Engineer: The target is the acyl-CoA thioester hydrolase YbgC from Acidobacteriota.

Target sequence: MTAPESERPVARVEVEVRYAETDQMGVVHHANYLVWFELARTRLCALAGCHYAEIERSGYLLMVVGATLRYRAAARYGDRVEVTARLARLASRALTFAYEVRRAGELLATGTTEHLWVEAASRRPTTLPAPLRAPFGALAGRPGGEP

Starting minibinder: GYPQIDPEFYYEVVKKLSGAERAQLERELQAVVAKYDSGEYDYEDLAVGMLETVVNARERKAAQ

The two are predicted to dock like this:
């Protein structure tokens, strides 16, 4: 039985929006949301004991193959935003993170990123590495952390 | 939408290919996409298949 996404582990990072992150319209450029998402998902993996740098040193990496971003309201210079990440889907070769961006509780944006597990040197797709099955299963809301 | 292979990796592979090798890679990628469009592949199958196709092209070139 897999827990609903809303009950799964969540990582939170706080970002203060910088002037350089905004465009002439006063709105944070979409590329900066992707950087924020990376911070949040890296934190999420760390909470499960899966530090991203250690995964890479073991010869694996997550290759981003897709992203979505949906705006509800603008983030502007000087805002303090909370970025959350959860693991929305875990499959044998792929996974999806889901993100929310909030300012004082107000939802500003949502997004997803989709990833493949790859062997770092060859770039060949692979399955979820065996030592990571339990921690990623736990992130996916599965009993006993099973994928 | 279709998955995007890491553009830096993709271009590193393609820049070493001849025109004929590039055409073969393009045909192979189209075959993977066709399986997705027909419903034989889901999104994960498509992403994996596209990446494997590019890696295989690199490996064929390296074996020459």
């Amino acid at each position: 039985m897999t827990a609903p996404e809303s009950e799964r582990p969540v990582a939170r990072v706080e970002v203060e929006v910088r002037y350089a992150e905004t465009d002439q319209m006063g709105v944070v450029h979409h590329a900066n949301y992707l950087v924020w998402f990376e911070l949040a998902r890296t934190r999420l993996c760390a909470l499960a004991g899966c530090h991203y740098a250690e995964i890479e040193r073991s010869g694996y990496l997550l290759m981003v193959v897709g992203a979505t971003l949906r705006y509800r309201a603008a983030a502007r210079y000087g805002d303090r935003v909370e970025v959350t990440a959860r693991l929305a889907r875990l499959a044998s070769r792929a996974l999806t993170f889901a993100y929310e961006v909030r300012r004082a509780g107000e939802l500003l944006a949502t997004g997803t990123t989709e990833h493949l597990w790859v062997e770092a040197a060859s770039r060949r797709p692979t399955t979820l590495p065996a030592p990571l099955r339990a921690p990623f299963g736990a992130l996916a809301g599965r009993p006993g952390g099973e994928p | 939408g279709y998955p995007q292979i890491d553009p830096e990796f993709y271009y590193e592979v393609v820049k070493k290919l001849s025109g004929a090798e590039r055409a073969q890679l393009e045909r192979e990628l189209q075959a993977v996409v066709a399986k997705y469009d027909s419903g034989e592949y889901d999104y994960e199958d498509l992403a994996v298949g596209m990446l494997e196709t590019v890696v295989n092209a690199r490996e064929r070139k390296a074996a020459q």

Analyst: Every structure and outcome here is a computed view of the interface, not a laboratory measurement.

Engineer: Do the binder substitutions E44->N, L51->M and V55->N damage the interface?

Analyst: Yes, predicted binding suffers badly. In the parent's third helix, E44 forms a salt bridge with target R89, L51 rests on target M63, L116 and P125, and V55 lies against target R123 and R124. The mutant has no reliable pose. Losing a charge and a nonpolar contact could both matter.

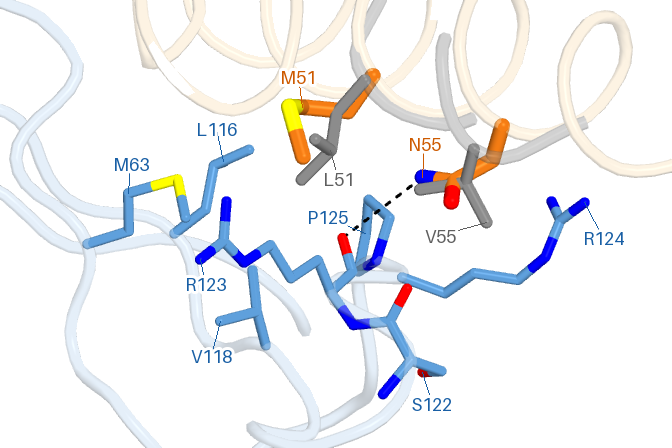
L51->M and V55->N near target M63, L116, R123, R124 and P125, with old side chains gray, new ones orange and target residues blue. Throughout, dashed lines are the polar contacts of just the one model drawn; a bond that most other predictions lack is treated as absent in the text.

Engineer: Is Q4->W with E52->W and V55->W better, worse or the same as the parent?

Analyst: Much worse in the prediction. Binder Q4, in a loop, hydrogen-bonds backbone to backbone with target V65, while E52 pairs with target R93. No convincing pose emerges for the mutant. Three tryptophans may be too bulky, and the salt bridge cannot survive.

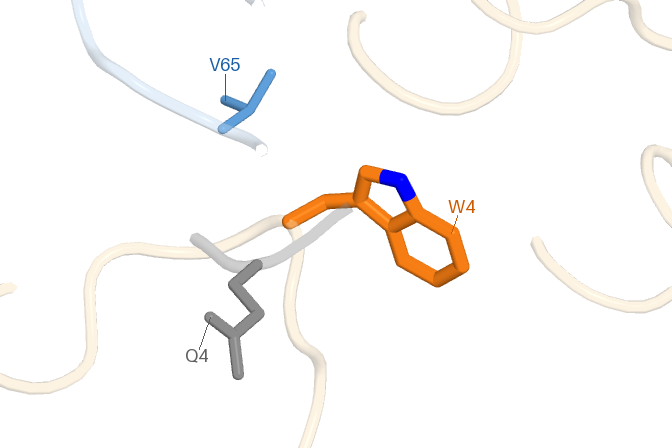
Q4->W beside target V65, with the mutant laid onto the parent's pose.

Engineer: With E44->R and V55->A, would the binder hold on more firmly?

Analyst: No, it is expected to hold far less firmly, and its placement is uncertain. Binder E44 sits by target R89 and hydrogen-bonds to the backbone of R93, so an arginine would probably be repelled. Alanine at 55 also offers less surface to target R123 and R124.

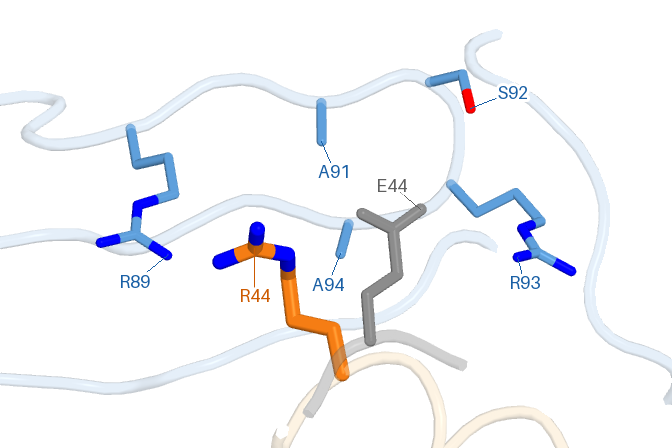
E44->R near target R89, R93 and A94.

Engineer: Do E44->R, E52->N and E59->L do anything to binding?

Analyst: Yes, they weaken predicted binding sharply, leaving no dependable pose. Binder E59 only grazes target R124, but E44 and E52 pair with target R89 and R93. Stripping three acids from a helix that faces arginines plausibly spoils the charge match.

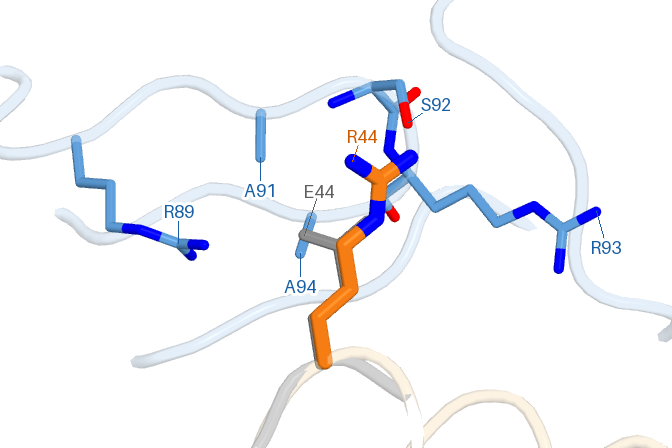
E44->R near target R89 and R93, with the mutant laid onto the parent's pose.

Engineer: Do Y43->N and L51->M strengthen or weaken the complex?

Analyst: They weaken the modelled complex. Binder Y43 packs against and hydrogen-bonds to target E114, which the shorter asparagine hardly reaches. M51 keeps leucine's partners, though binder P3 loses target V65 and V48 loses target L116. The lost hydrogen bond is a plausible cause, but methionine may contribute.

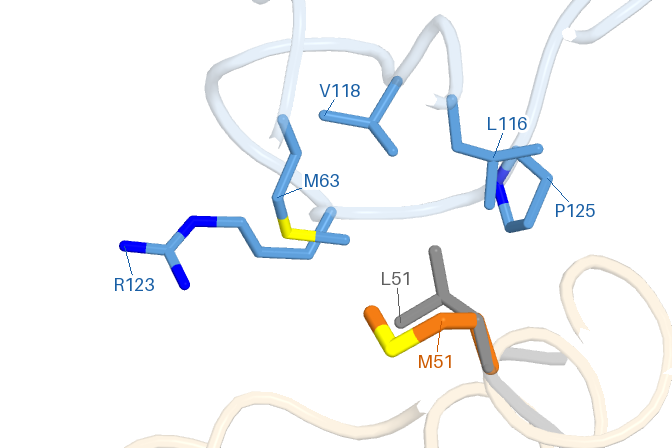
L51->M among target M63, L116 and P125.

Engineer: Are A47->L and E52->Y predicted to strengthen or weaken binding?

Analyst: Predicted to weaken it greatly. Binder A47 sits against target L116, where leucine may not fit, and tyrosine cannot replace E52's salt bridge to target R93. With no trustworthy pose, both explanations remain guesses.

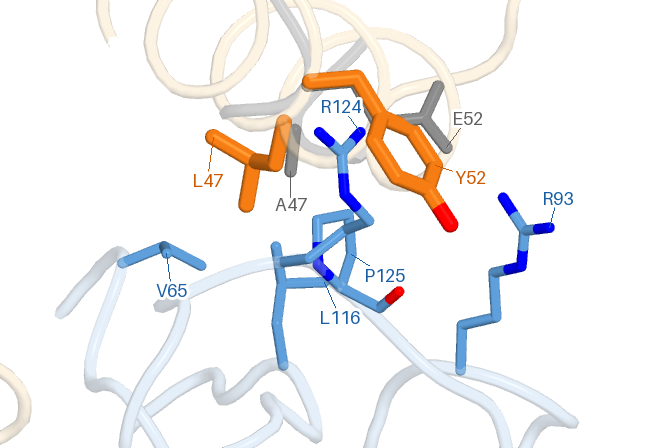
A47->L and E52->Y near target R93, L116 and P125, with the mutant laid onto the parent's pose.

Engineer: Do V32->L, Y43->R and L51->V damage the interface?

Analyst: No, they likely benefit binding, and this mutant becomes the parent. Binder R43 still packs against target E114 and turns the hydrogen bond into a salt bridge. The smaller V51 still reaches target M63, L116 and P125. Position 32, in the second helix, has no lasting target contact before or after, and binder P3 loses target V65. The charge pair is an appealing explanation, but the three substitutions share the credit.

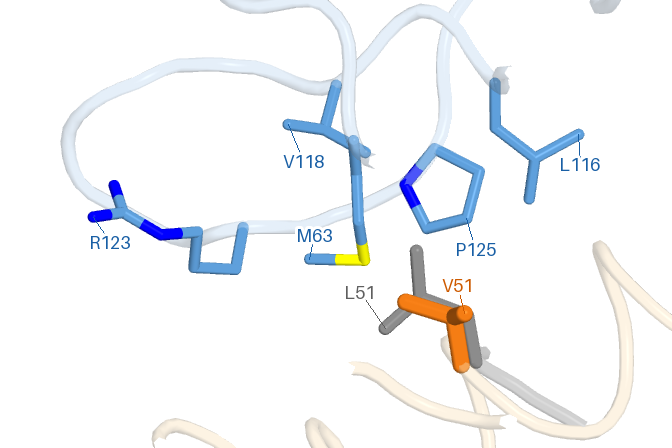
L51->V among target M63, L116 and P125.

Engineer: How does D6->M with R43->K and E44->W compare with the new parent?

Analyst: Far worse, as computed. Binder M6 still touches target M63, and K43 keeps the salt bridge to target E114 but loses the packing. W44 gives up the hydrogen bond to target R93's backbone and spreads across R89, A94, E114 and L116. The binder shifts, losing Q4's backbone bond to target V65 and A47's contact with target L116. The large ring may be displacing it.

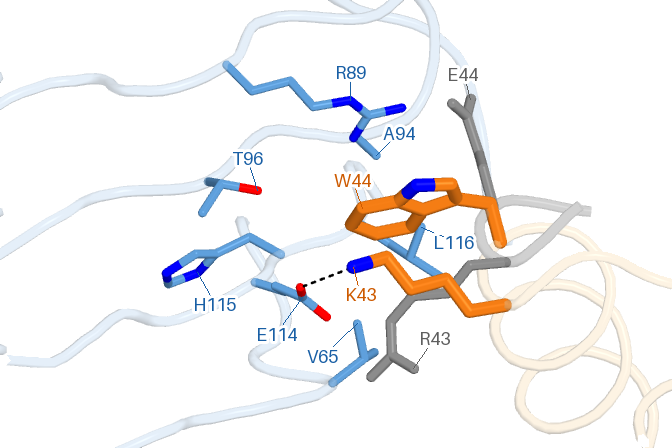
R43->K and E44->W near target R89, A94, E114 and L116.

Engineer: Would F9->Q with E59->P give a firmer hold?

Analyst: No, the predicted hold is much weaker, with no credible pose. Binder F9, in the first helix, lies against target M63 and R123, and in this parent E59 pairs with target R124. Glutamine removes the aromatic surface, while proline removes the charge and may distort the third helix.

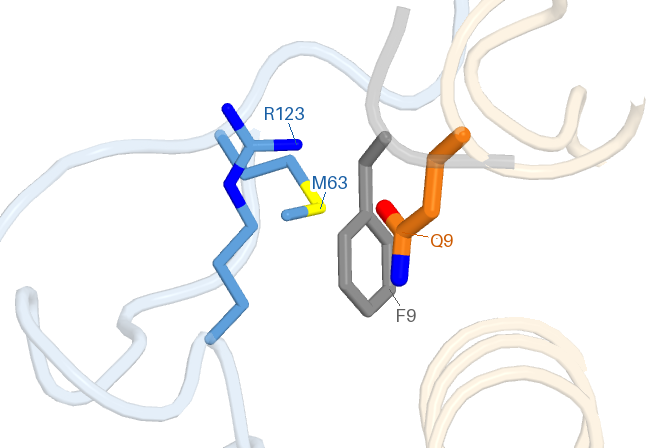
F9->Q near target M63 and R123.

Engineer: Do Q4->N, E52->F and V55->N affect binding at all?

Analyst: Yes, modelled binding drops steeply, and the binder cannot be placed reliably. In the parent, Q4 bonds to target V65's backbone, E52 rests on target P125, and V55 on target R123 and R124. Asparagine could in principle keep the backbone bond, so I suspect the helix substitutions, though neither is isolated.

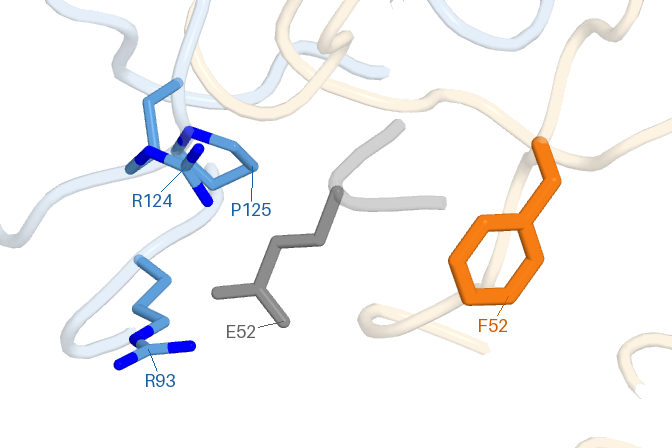
E52->F near target R93, R124 and P125, with the mutant laid onto the parent's pose.

Engineer: Do G49->A and V54->I strengthen or weaken the complex?

Analyst: They strengthen the predicted complex, and both carry forward into the parent. Neither position contacts the target consistently, before or after. Elsewhere, binder I5 gains target V65 and E52 pairs with target R124, while R43 loses its packing on target E114 and A47 loses target L116. These contacts don't clearly explain the gain. Alanine favors helices more than glycine does, so a steadier third helix is one possibility.

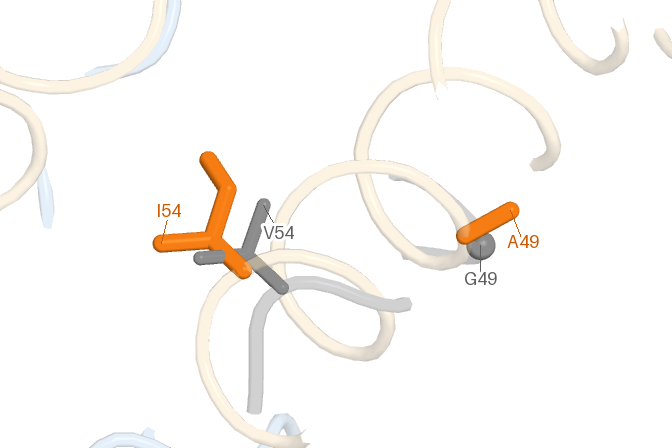
G49->A and V54->I, with no target residue close enough to be drawn.

Engineer: What is predicted for Q4->R, R43->Q and V55->I, stronger or weaker binding?

Analyst: Much weaker. Binder R4 keeps the backbone bond to target V65 and adds one to G66, and A47 regains target L116. But Q43 scarcely touches target E114, I55 keeps target R124 while losing R123, and binder N56 loses its hydrogen bond to R124. The losses along the helix, including the salt bridge, seem to outweigh the gains.

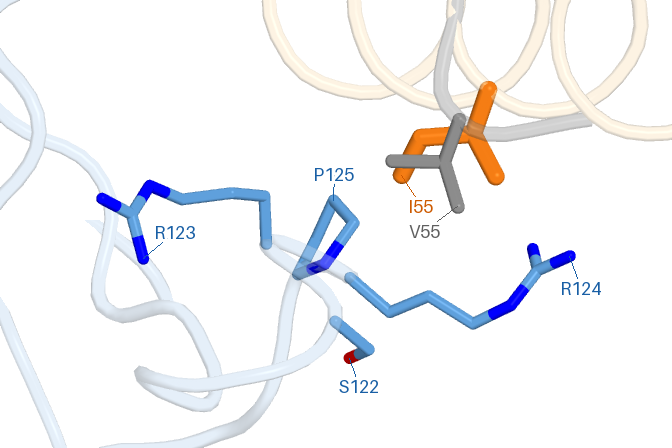
V55->I beside target R123 and R124.

Engineer: Do I5->L and D6->S harm the interface?

Analyst: Yes, binding likely suffers. Binder L5 still rests on target V65. D6 packs against target M63 and bonds to V64's backbone, whereas serine only brushes V64. Binder Q4 gains contacts with target G66 and A67, apparently too little to make up for the looser attachment at position 6.

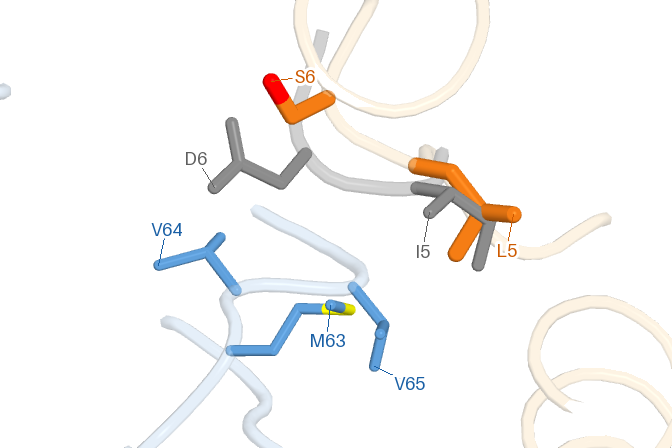
I5->L and D6->S along target M63, V64 and V65.

Engineer: Is E44->Y with E52->R better, worse or the same?

Analyst: Predicted to be far worse. In this parent, binder E44 pairs with target R89 and R93, and E52 with target R124. Y44 still hydrogen-bonds to R89 and touches target A94, but has no charge. R52 stays on target P125 while bringing a positive charge near R93. The pose moves, and binder D6 loses target M63. This again suggests that these arginines favor acidic partners.

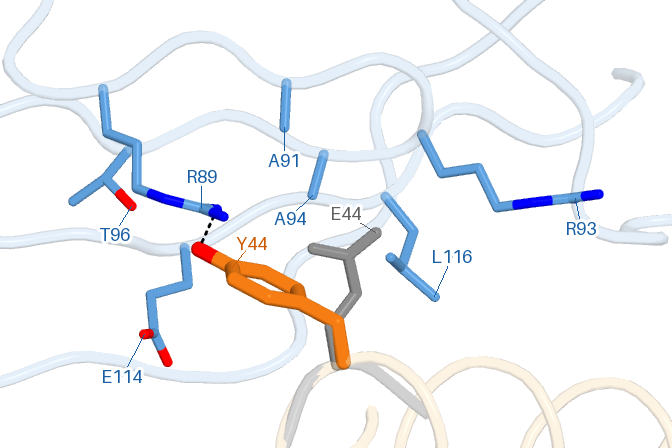
E44->Y near target R89, R93 and A94.

Engineer: Would the binder grip more firmly with Q4->M, D6->A and V51->Y?

Analyst: No, far less firmly by prediction, and no clear pose results. Binder V51 nestles against target M63 and P125, where tyrosine may be too large. The loop substitutions could also unsettle the backbone bonds from binder Q4 and D6 to target V65 and V64.

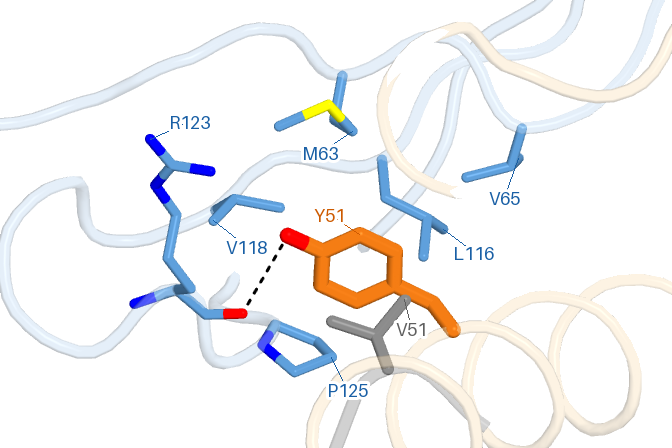
V51->Y among target M63, L116 and P125.

Engineer: Do Q4->Y and D6->W change binding?

Analyst: Yes, they weaken it greatly in the prediction. Binder Y4 moves its backbone bond from target V65 to V64 and reaches M63 and R123. W6 keeps its bond to target V64 and covers M63 and V65. Binder I5 slides from target V65 to V64, and P3 and A47 gain contacts. So much contact makes the drop hard to explain, though the loop's altered alignment on the strand may be unfavorable.

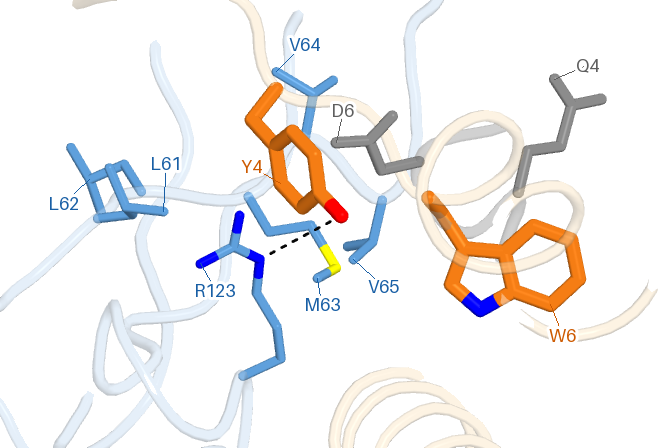
Q4->Y and D6->W near target M63, V64, V65 and R123, with the parent laid onto the mutant's pose.

Engineer: Do F9->L and R43->E strengthen or weaken the complex?

Analyst: They weaken the computed complex severely. Binder L9 keeps target R123 but loses M63, and E43 replaces the salt bridge to target E114 with a likely repulsion. Binder A47 regains target L116, but I5, D6 and E52 lose their links to target V65, V64 and R124, respectively.

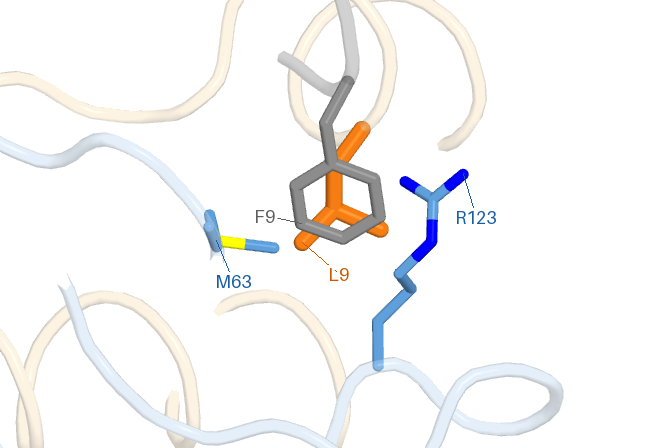
F9->L near target M63 and R123.

Engineer: Which design is best overall?

Analyst: The one carrying V32->L, Y43->R, G49->A, L51->V and V54->I. It has a confidently modelled interface and is predicted to bind far better than the starting design.

Final sequence: GYPQIDPEFYYEVVKKLSGAERAQLERELQALVAKYDSGEYDREDLAVAMVETIVNARERKAAQ

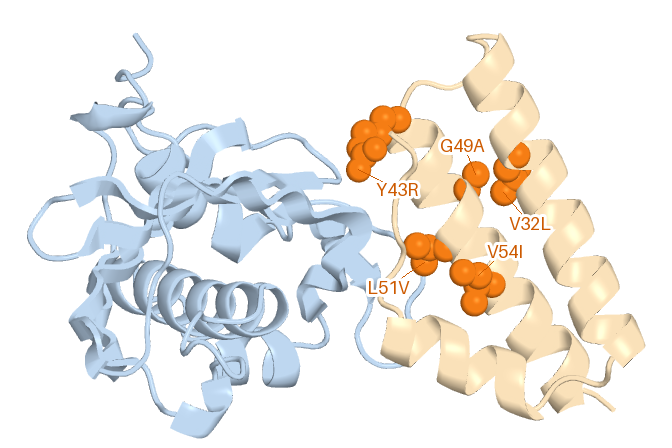
The final complex, with the target pale blue, the binder pale orange and side chains that differ from the start as orange spheres.

Engineer: What does this target want from a binder?

Analyst: Substitutions always come in groups here, so individual preferences are inferences. The predictions favor a binder loop at positions 4 to 6 that pairs with the backbone of target V64 and V65, with I5 on V65 and both D6 and the aromatic F9 on M63.

On the binder's third helix, they favor arginine at 43, facing target E114, and acids at 44, 45 and 52, facing target R89, R93 and R124. Compact nonpolar residues at 47, 48, 51 and 55 cover target V65, L116, M63, P125 and the R123 and R124 side chains. Binder N56 and R58 add hydrogen bonds to target R124 and the backbone of S122. Away from the interface, A49 and I54 are favored as a pair.

The predictions argue against losing or reversing the paired charges, putting bulky rings in the loop or at 44, 51, 52 and 55, and placing proline in the helix. Extra contacts are a poor guide when they come with a shift in how the binder sits.